Fitting an antibody to a charged patch on a PTS protein

Charged protein surfaces are awkward to grip. Their lysines, glutamates and exposed backbone groups are already well served by water, so a binder has to repay each interaction it displaces. Our target, a phosphotransferase system (PTS) protein from Bacillaceae, presents such a surface, built from helices and neighbouring loops. The binder is an antibody Fv with a heavy chain (HC) and a light chain (LC).

Target: MKNILLACSSGMSTSLLVTKMEEVAKEQGIEVNIWAVGQDKAQTEMEKADVLLIGPQMRFMKKKFEKMASEYNLPLDVIDPVAYGRVDGKAVLNKALELIGD

Starting design: VH: EVQLQQSGPGLVKPSQTLSLTCAISGDSINKIGVDWNWIRQSPSRGLEWLGRTFYSSEWDNDYAVSVKSRITINPDTSKNQFSLQLNSVTPEDTAVYYCARKGRSRKPGYGSRAFGVWGQGTMVTVSS VL: QAVVTQPASVSGSPGQSITISCTGTSSDVRGWNYVSWYQQHPGKAPKLIIYEASKRLSGISYRFSGSKSGNTASLTISGLQAEDEANYYCSSLPGSGSFGGGTKVTVL

Computed backbone of the complex, before any changes:
Amino acid sequence: MKNILLACSSGMSTSLLVTKMEEVAKEQGIEVNIWAVGQDKAQTEMEKADVLLIGPQMRFMKKKFEKMASEYNLPLDVIDPVAYGRVDGKAVLNKALELIGD
Amino acid sequence: EVQLQQSGPGLVKPSQTLSLTCAISGDSINKIGVDWNWIRQSPSRGLEWLGRTFYSSEWDNDYAVSVKSRITINPDTSKNQFSLQLNSVTPEDTAVYYCARKGRSRKPGYGSRAFGVWGQGTMVTVSS
Amino acid sequence: QAVVTQPASVSGSPGQSITISCTGTSSDVRGWNYVSWYQQHPGKAPKLIIYEASKRLSGISYRFSGSKSGNTASLTISGLQAEDEANYYCSSLPGSGSFGGGTKVTVL
Repeated sequence: MKNILLACSSGMSTSLLVTKMEEVAKEQGIEVNIWAVGQDKAQTEMEKADVLLIGPQMRFMKKKFEKMASEYNLPLDVIDPVAYGRVDGKAVLNKALELIGD
Repeated sequence: EVQLQQSGPGLVKPSQTLSLTCAISGDSINKIGVDWNWIRQSPSRGLEWLGRTFYSSEWDNDYAVSVKSRITINPDTSKNQFSLQLNSVTPEDTAVYYCARKGRSRKPGYGSRAFGVWGQGTMVTVSS
Repeated sequence: QAVVTQPASVSGSPGQSITISCTGTSSDVRGWNYVSWYQQHPGKAPKLIIYEASKRLSGISYRFSGSKSGNTASLTISGLQAEDEANYYCSSLPGSGSFGGGTKVTVL
């Protein structure tokens, strides 16, 4: 089970991205648990995650999240804005898996 | 698999700079989610964390308050190693110095959020 | 500024169980989910045995177990053997420099 946390604004775009990522994971036979939270909950949810992906609209939080995540040795990156806008579940999932490094 | 090999002199004169190197094999120094640490041990103070270097979008450091004014830890990505420099040493800096990897792994063998891999240790004596 | 306290020594006879405590003074209890335990024999580097409070590192005997309650983490060694005679250190998050002072285990 791979736990993938997204720090994104809630909304239909984020929900669709999660659904697309889950579809790709199912096709690849990878067990995932993917959830999204706003910036206020990201810090408390990091403990549960294997990787943190930051939505492009929350890029301004990147340095703060990097410092927090380092305390938990949690890899993170900002979601590629093109992949986010295209709702490219495969590209985003592959980046998450690359960062986990399994 | 992942191994840390230390090098550097074991005798340093007071007021000089202590300089040690830790070479990494089986892992990349710029792996996101891992930090590279220096820890020292003496009979009077036990195990004492000195600081870390880590990469995320850029290199960053954290240093223990007790040594922050005198310490530098530098990564060297081309050699896959990291160094310790401790300036203006006194006999109270006499200790065994260790480098250590703290990371996150879903595979057994290294642990997670703990110092899973240690260098062999370097005894450093600060004496005239 | 987290302070982590361990007893200076604990002893037991072969075959008995012993427990080493690791107690923090910090109010941030989340760090206790990530207590780690290290075994160190004389002249050797510390060796990780328990991580995330209770997870045993691969290759570590089932005789070693870890637990936590509140601000206290515990390492239990069951079926004590001569080779268990060593120093044991705990460390917690946050603050990588929060090692306990060490506990010398003596096998009688």

Residues are numbered sequentially along each chain, not by an antibody scheme. Every structure and binding effect here is a computed estimate, with nothing measured. Each step makes one swap in the template, meaning the best design so far.

We begin with HC G33V, and this variant seems, by prediction, to bind far less strongly than the template. The glycine sits in CDR-H1, where its backbone hydrogen-bonds to N73 in a target loop. With valine, no reliable bound arrangement emerges, so there are no new contacts to explain the drop. The glycine stays.

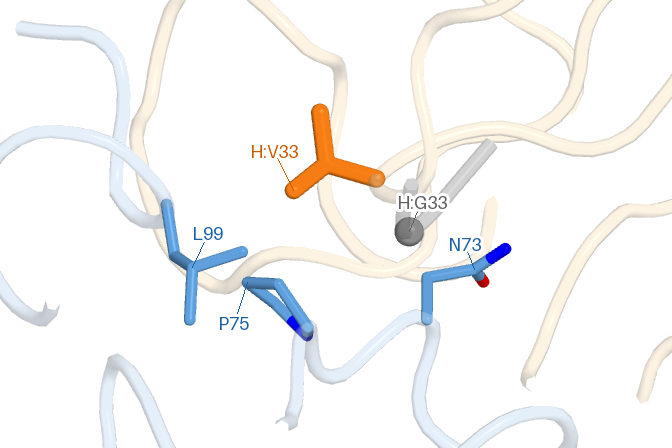
HC G33V laid onto the template's pose near target N73, P75 and L99, with the old side chain gray, the new one orange and target residues blue. Only one of the repeated predictions is pictured each time, with dashes for its possible hydrogen bonds; the text counts only contacts that most of the models share.

In the HC D35N variant, the predicted bond with the target is about as strong as in the template. This CDR-H1 aspartate hydrogen-bonds to target N73, whereas the neutral asparagine bonds to the backbone of target S70. Trading one polar link for another appears to come out even, and the template is unchanged.

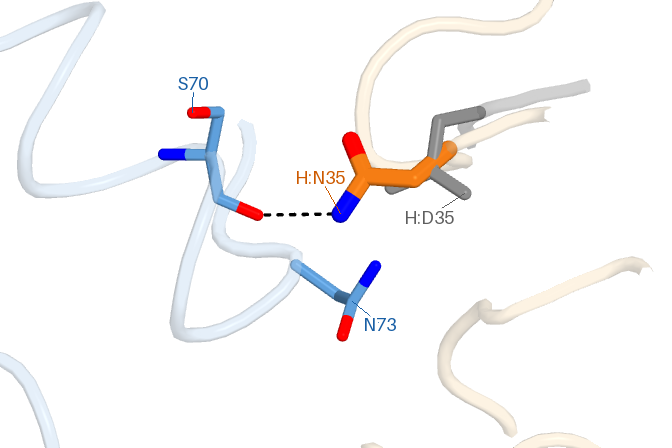
HC D35N with target S70 and N73.

With HC G103L, the modelled interaction is greatly weakened. This CDR-H3 glycine only grazes target N73, and the leucine variant cannot be placed with confidence. Perhaps the loop has no room for a side chain here, or needs a backbone shape that glycine adopts easily. The swap is dropped.

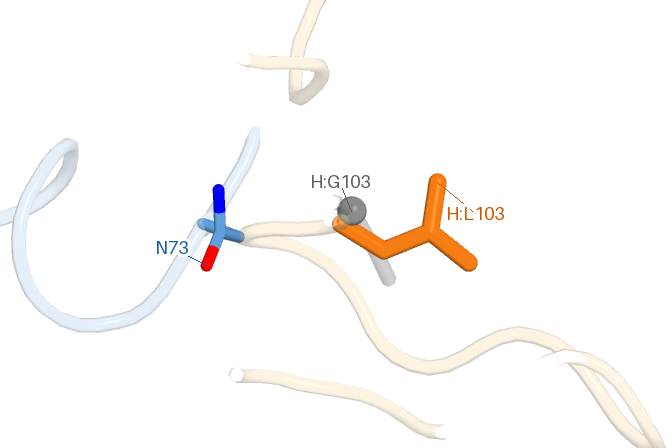
HC G103L laid onto the template's pose beside target N73.

After LC Y34D, the binder likely binds much more loosely. The CDR-L1 tyrosine hydrogen-bonds to target E47 and lies against both E47 and Y72. The aspartate variant has no trustworthy pose, but a short, negative side chain would plausibly give up that packing and repel the glutamate. Tyrosine remains.

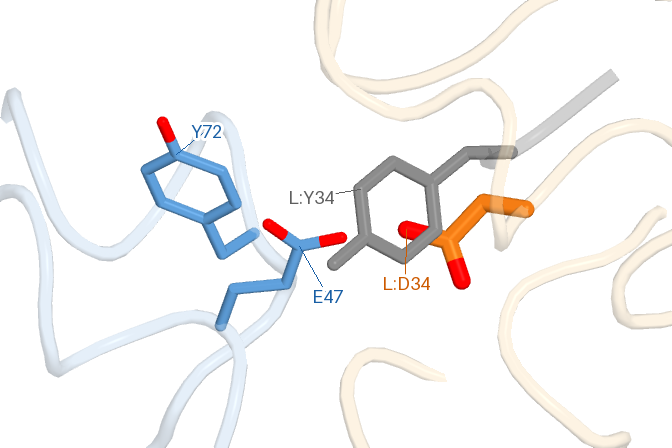
LC Y34D with target E47 and Y72.

LC Y34L modifies the same position, and predicted affinity rises. Leucine cannot make the tyrosine's hydrogen bond, yet it still rests against target E47 and Y72. Elsewhere, HC R52 settles against target S70 and no longer sits close to the like charge of target K67. Together with the aspartate result, this suggests that LC 34 contributes through nonpolar contact and can spare the hydroxyl. This variant becomes the template.

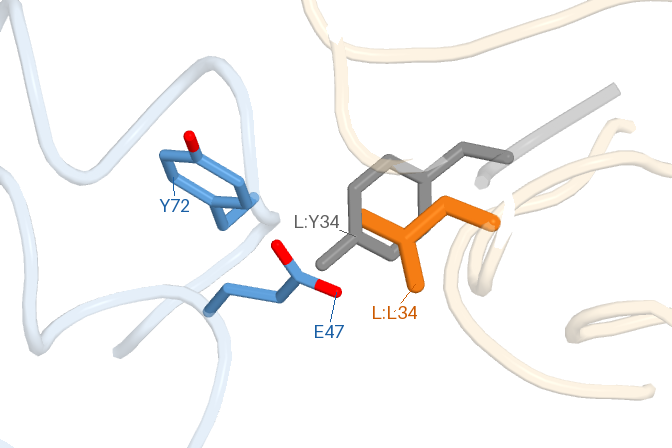
LC Y34L with target E47 and Y72.

Modelled engagement of the target is essentially unchanged by LC N33K. The CDR-L1 asparagine hydrogen-bonds to target E47, while lysine lies along that glutamate and forms a salt bridge. The charge pair may earn little beyond the cost of pulling both partners from water. Asparagine is kept.

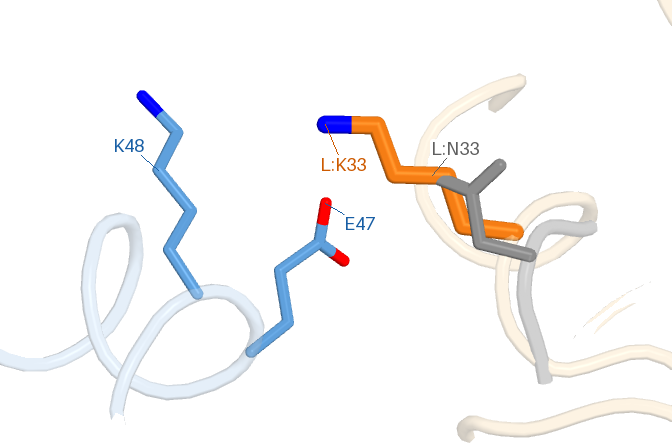
LC N33K with target E47 and K48.

HC D35N now returns on the template carrying LC L34, and it seems that the variant binds more strongly in the prediction. As before, a hydrogen bond to target N73 gives way to one with the backbone of target S70. HC R113 gains packing against N73 and LC N33 against target E47, while HC I32 loses touch with target P75. An amide can donate to a backbone carbonyl, which a carboxylate cannot, but that was equally true earlier, so the benefit apparently depends on context. The swap joins LC Y34L in the template.

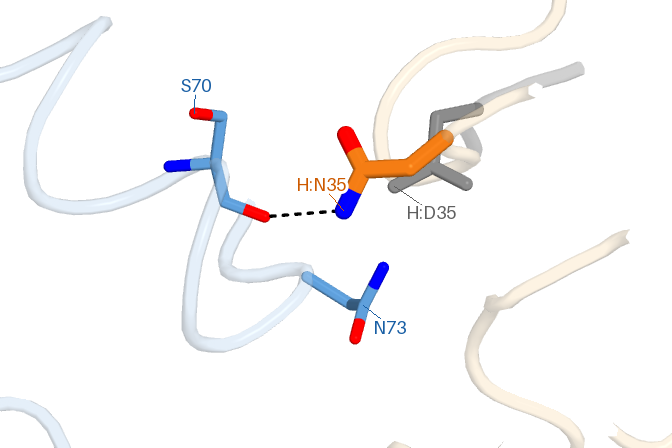
HC D35N with target S70 and N73.

In the HC R113L variant, the computed bond is far weaker than in the template. This CDR-H3 arginine hydrogen-bonds to the backbone of target E47 and leans on target Y72 and N73. Leucine keeps the packing but loses the hydrogen bond, suggesting that bulk alone is insufficient. The swap is discarded.

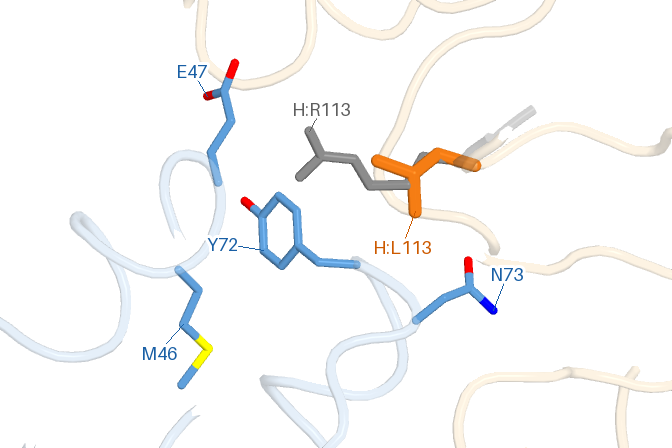
HC R113L with target M46, E47, Y72 and N73.

With HC R113S, the predicted interaction is also greatly weakened. Serine hydrogen-bonds to the backbone of target Y72, but loses the arginine's packing and its link to target E47. Both replacements lack that link and the positive charge, so a long, cationic donor seems important here. Arginine stays.

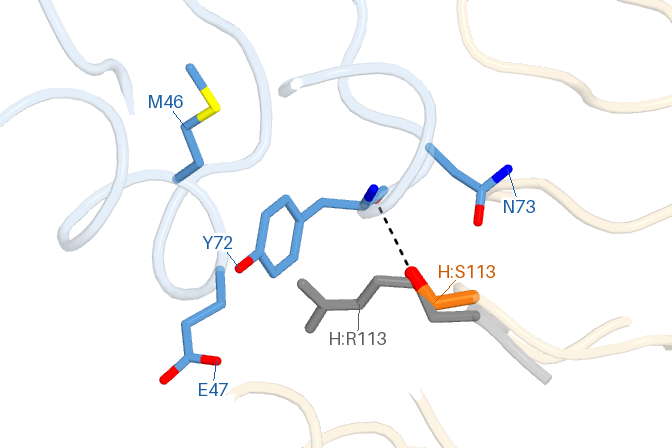
HC R113S with target M46, E47, Y72 and N73.

After LC N33D, the binder likely binds as before. The template's asparagine hydrogen-bonds to target E47 and packs against it. Aspartate makes a backbone hydrogen bond to E47 while bringing a like charge close, and LC P94 picks up contact with target E71. Since neither charge matters much at LC 33, the position is probably well exposed to water. The template stands.

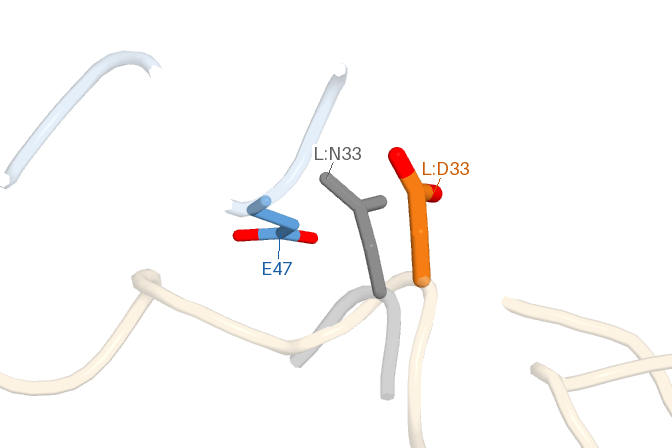
LC N33D with target E47.

HC G103N changes CDR-H3, and predicted affinity falls sharply. Like glycine, asparagine hardly meets target N73, but the binder shifts on the target and neighbouring HC R104 loses a salt bridge with target D50. With polar and nonpolar replacements both faring badly, glycine probably serves the shape of the loop. It is retained.

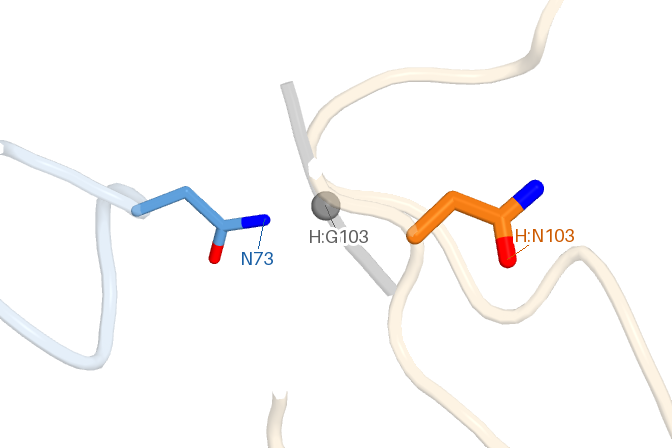
HC G103N with target N73.

Modelled engagement wanes with HC R104Y. In the template, this CDR-H3 arginine pairs with target D50 and rests on target N73. Tyrosine touches both and hydrogen-bonds to D50, but a neutral hydroxyl seems an incomplete substitute for the salt bridge. We keep the arginine.

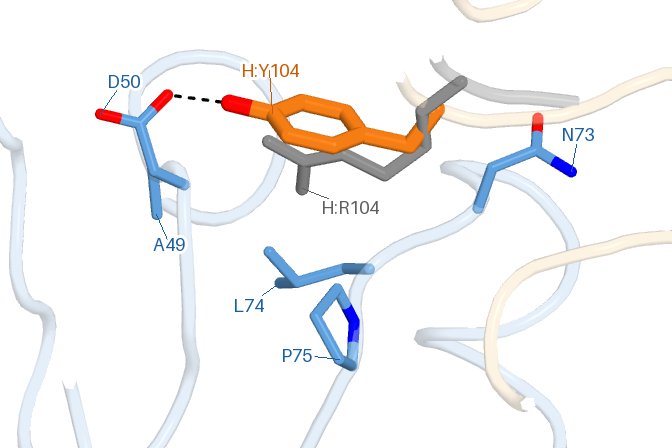
HC R104Y with target A49, D50, N73, L74 and P75.

The HC V34I variant is expected to bind about as strongly as the template. Valine and isoleucine alike only brush target N73 from this CDR-H1 position, so the extra carbon seemingly finds nothing useful to contact. Valine stays.

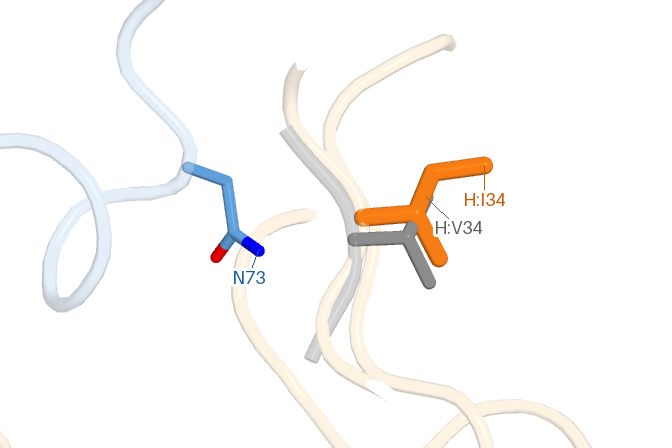
HC V34I with target N73.

In the HC F54P variant, the predicted bond is weaker than in the template. The CDR-H2 phenylalanine covers K67 and S70 on a target helix, whereas proline scarcely reaches S70. Nearby, HC S56 and S57 lose their contacts with target E66, and HC D60 loses its salt bridge with K67. Proline probably both removes a packing surface and distorts the loop, and it is not carried forward.

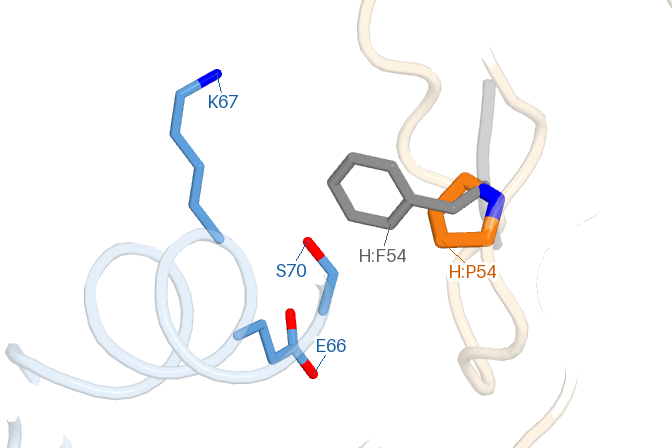
HC F54P with target E66, K67 and S70.

With HC G33V, now on the template carrying LC L34 and HC N35, the modelled interaction is strengthened. Valine keeps the glycine's backbone hydrogen bond to target N73 and adds packing against target N73, L74 and P75, a stretch whose leucine and proline suit a small nonpolar side chain. HC R52 and K102 also gain contacts with target E71. The same swap fared very poorly in the starting design, so the intervening changes presumably let it fit, though their separate roles are untested. This variant becomes the template.

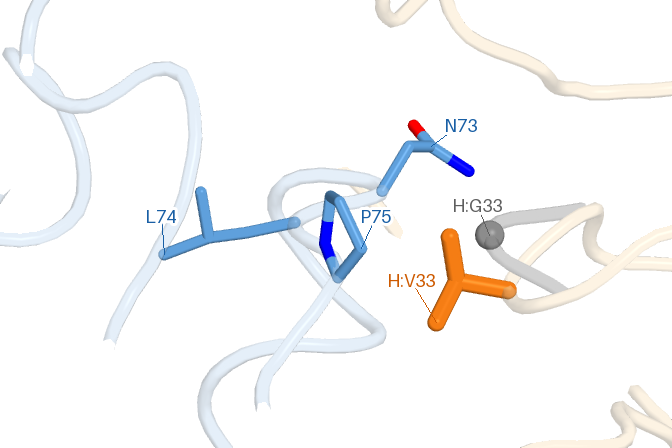
HC G33V with target N73, L74 and P75.

The best design overall carries LC Y34L, HC D35N and HC G33V. It is predicted to bind far better than the starting design, with a confidently modelled interface.

Final design: VH: EVQLQQSGPGLVKPSQTLSLTCAISGDSINKIVVNWNWIRQSPSRGLEWLGRTFYSSEWDNDYAVSVKSRITINPDTSKNQFSLQLNSVTPEDTAVYYCARKGRSRKPGYGSRAFGVWGQGTMVTVSS VL: QAVVTQPASVSGSPGQSITISCTGTSSDVRGWNLVSWYQQHPGKAPKLIIYEASKRLSGISYRFSGSKSGNTASLTISGLQAEDEANYYCSSLPGSGSFGGGTKVTVL

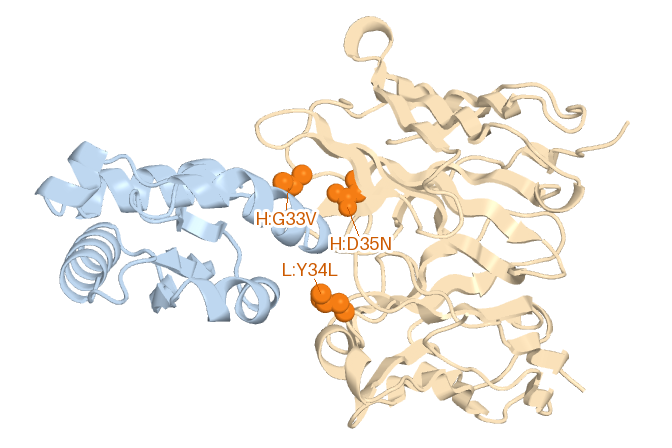
The final complex, with the target pale blue, the binder pale orange and side chains that differ from the start as orange spheres.

So what does this target want? The predictions favor compact nonpolar side chains at two spots: leucine at LC 34 against target E47 and Y72, and valine at HC 33 against target N73, L74 and P75, provided the other two swaps are in place. They favor a neutral amide at HC 35, facing the backbone of target S70, once LC L34 is present. They also favor arginines at HC 113 and 104, reaching the backbone of target E47 and the charge of target D50, and the ring of HC F54 across target K67 and S70.

Salt bridges from HC E58 to target K63, HC D60 to target K67, and HC R106 to target D50 and D102 round out the modelled interface, though those positions were never varied. LC 33 tolerates either charge, and HC 34 accepts isoleucine. The predictions argue against replacing HC G103 or either tested arginine, against aspartate at LC 34 and against proline at HC 54. They also favor revisiting a discarded swap once the rest of the interface has changed.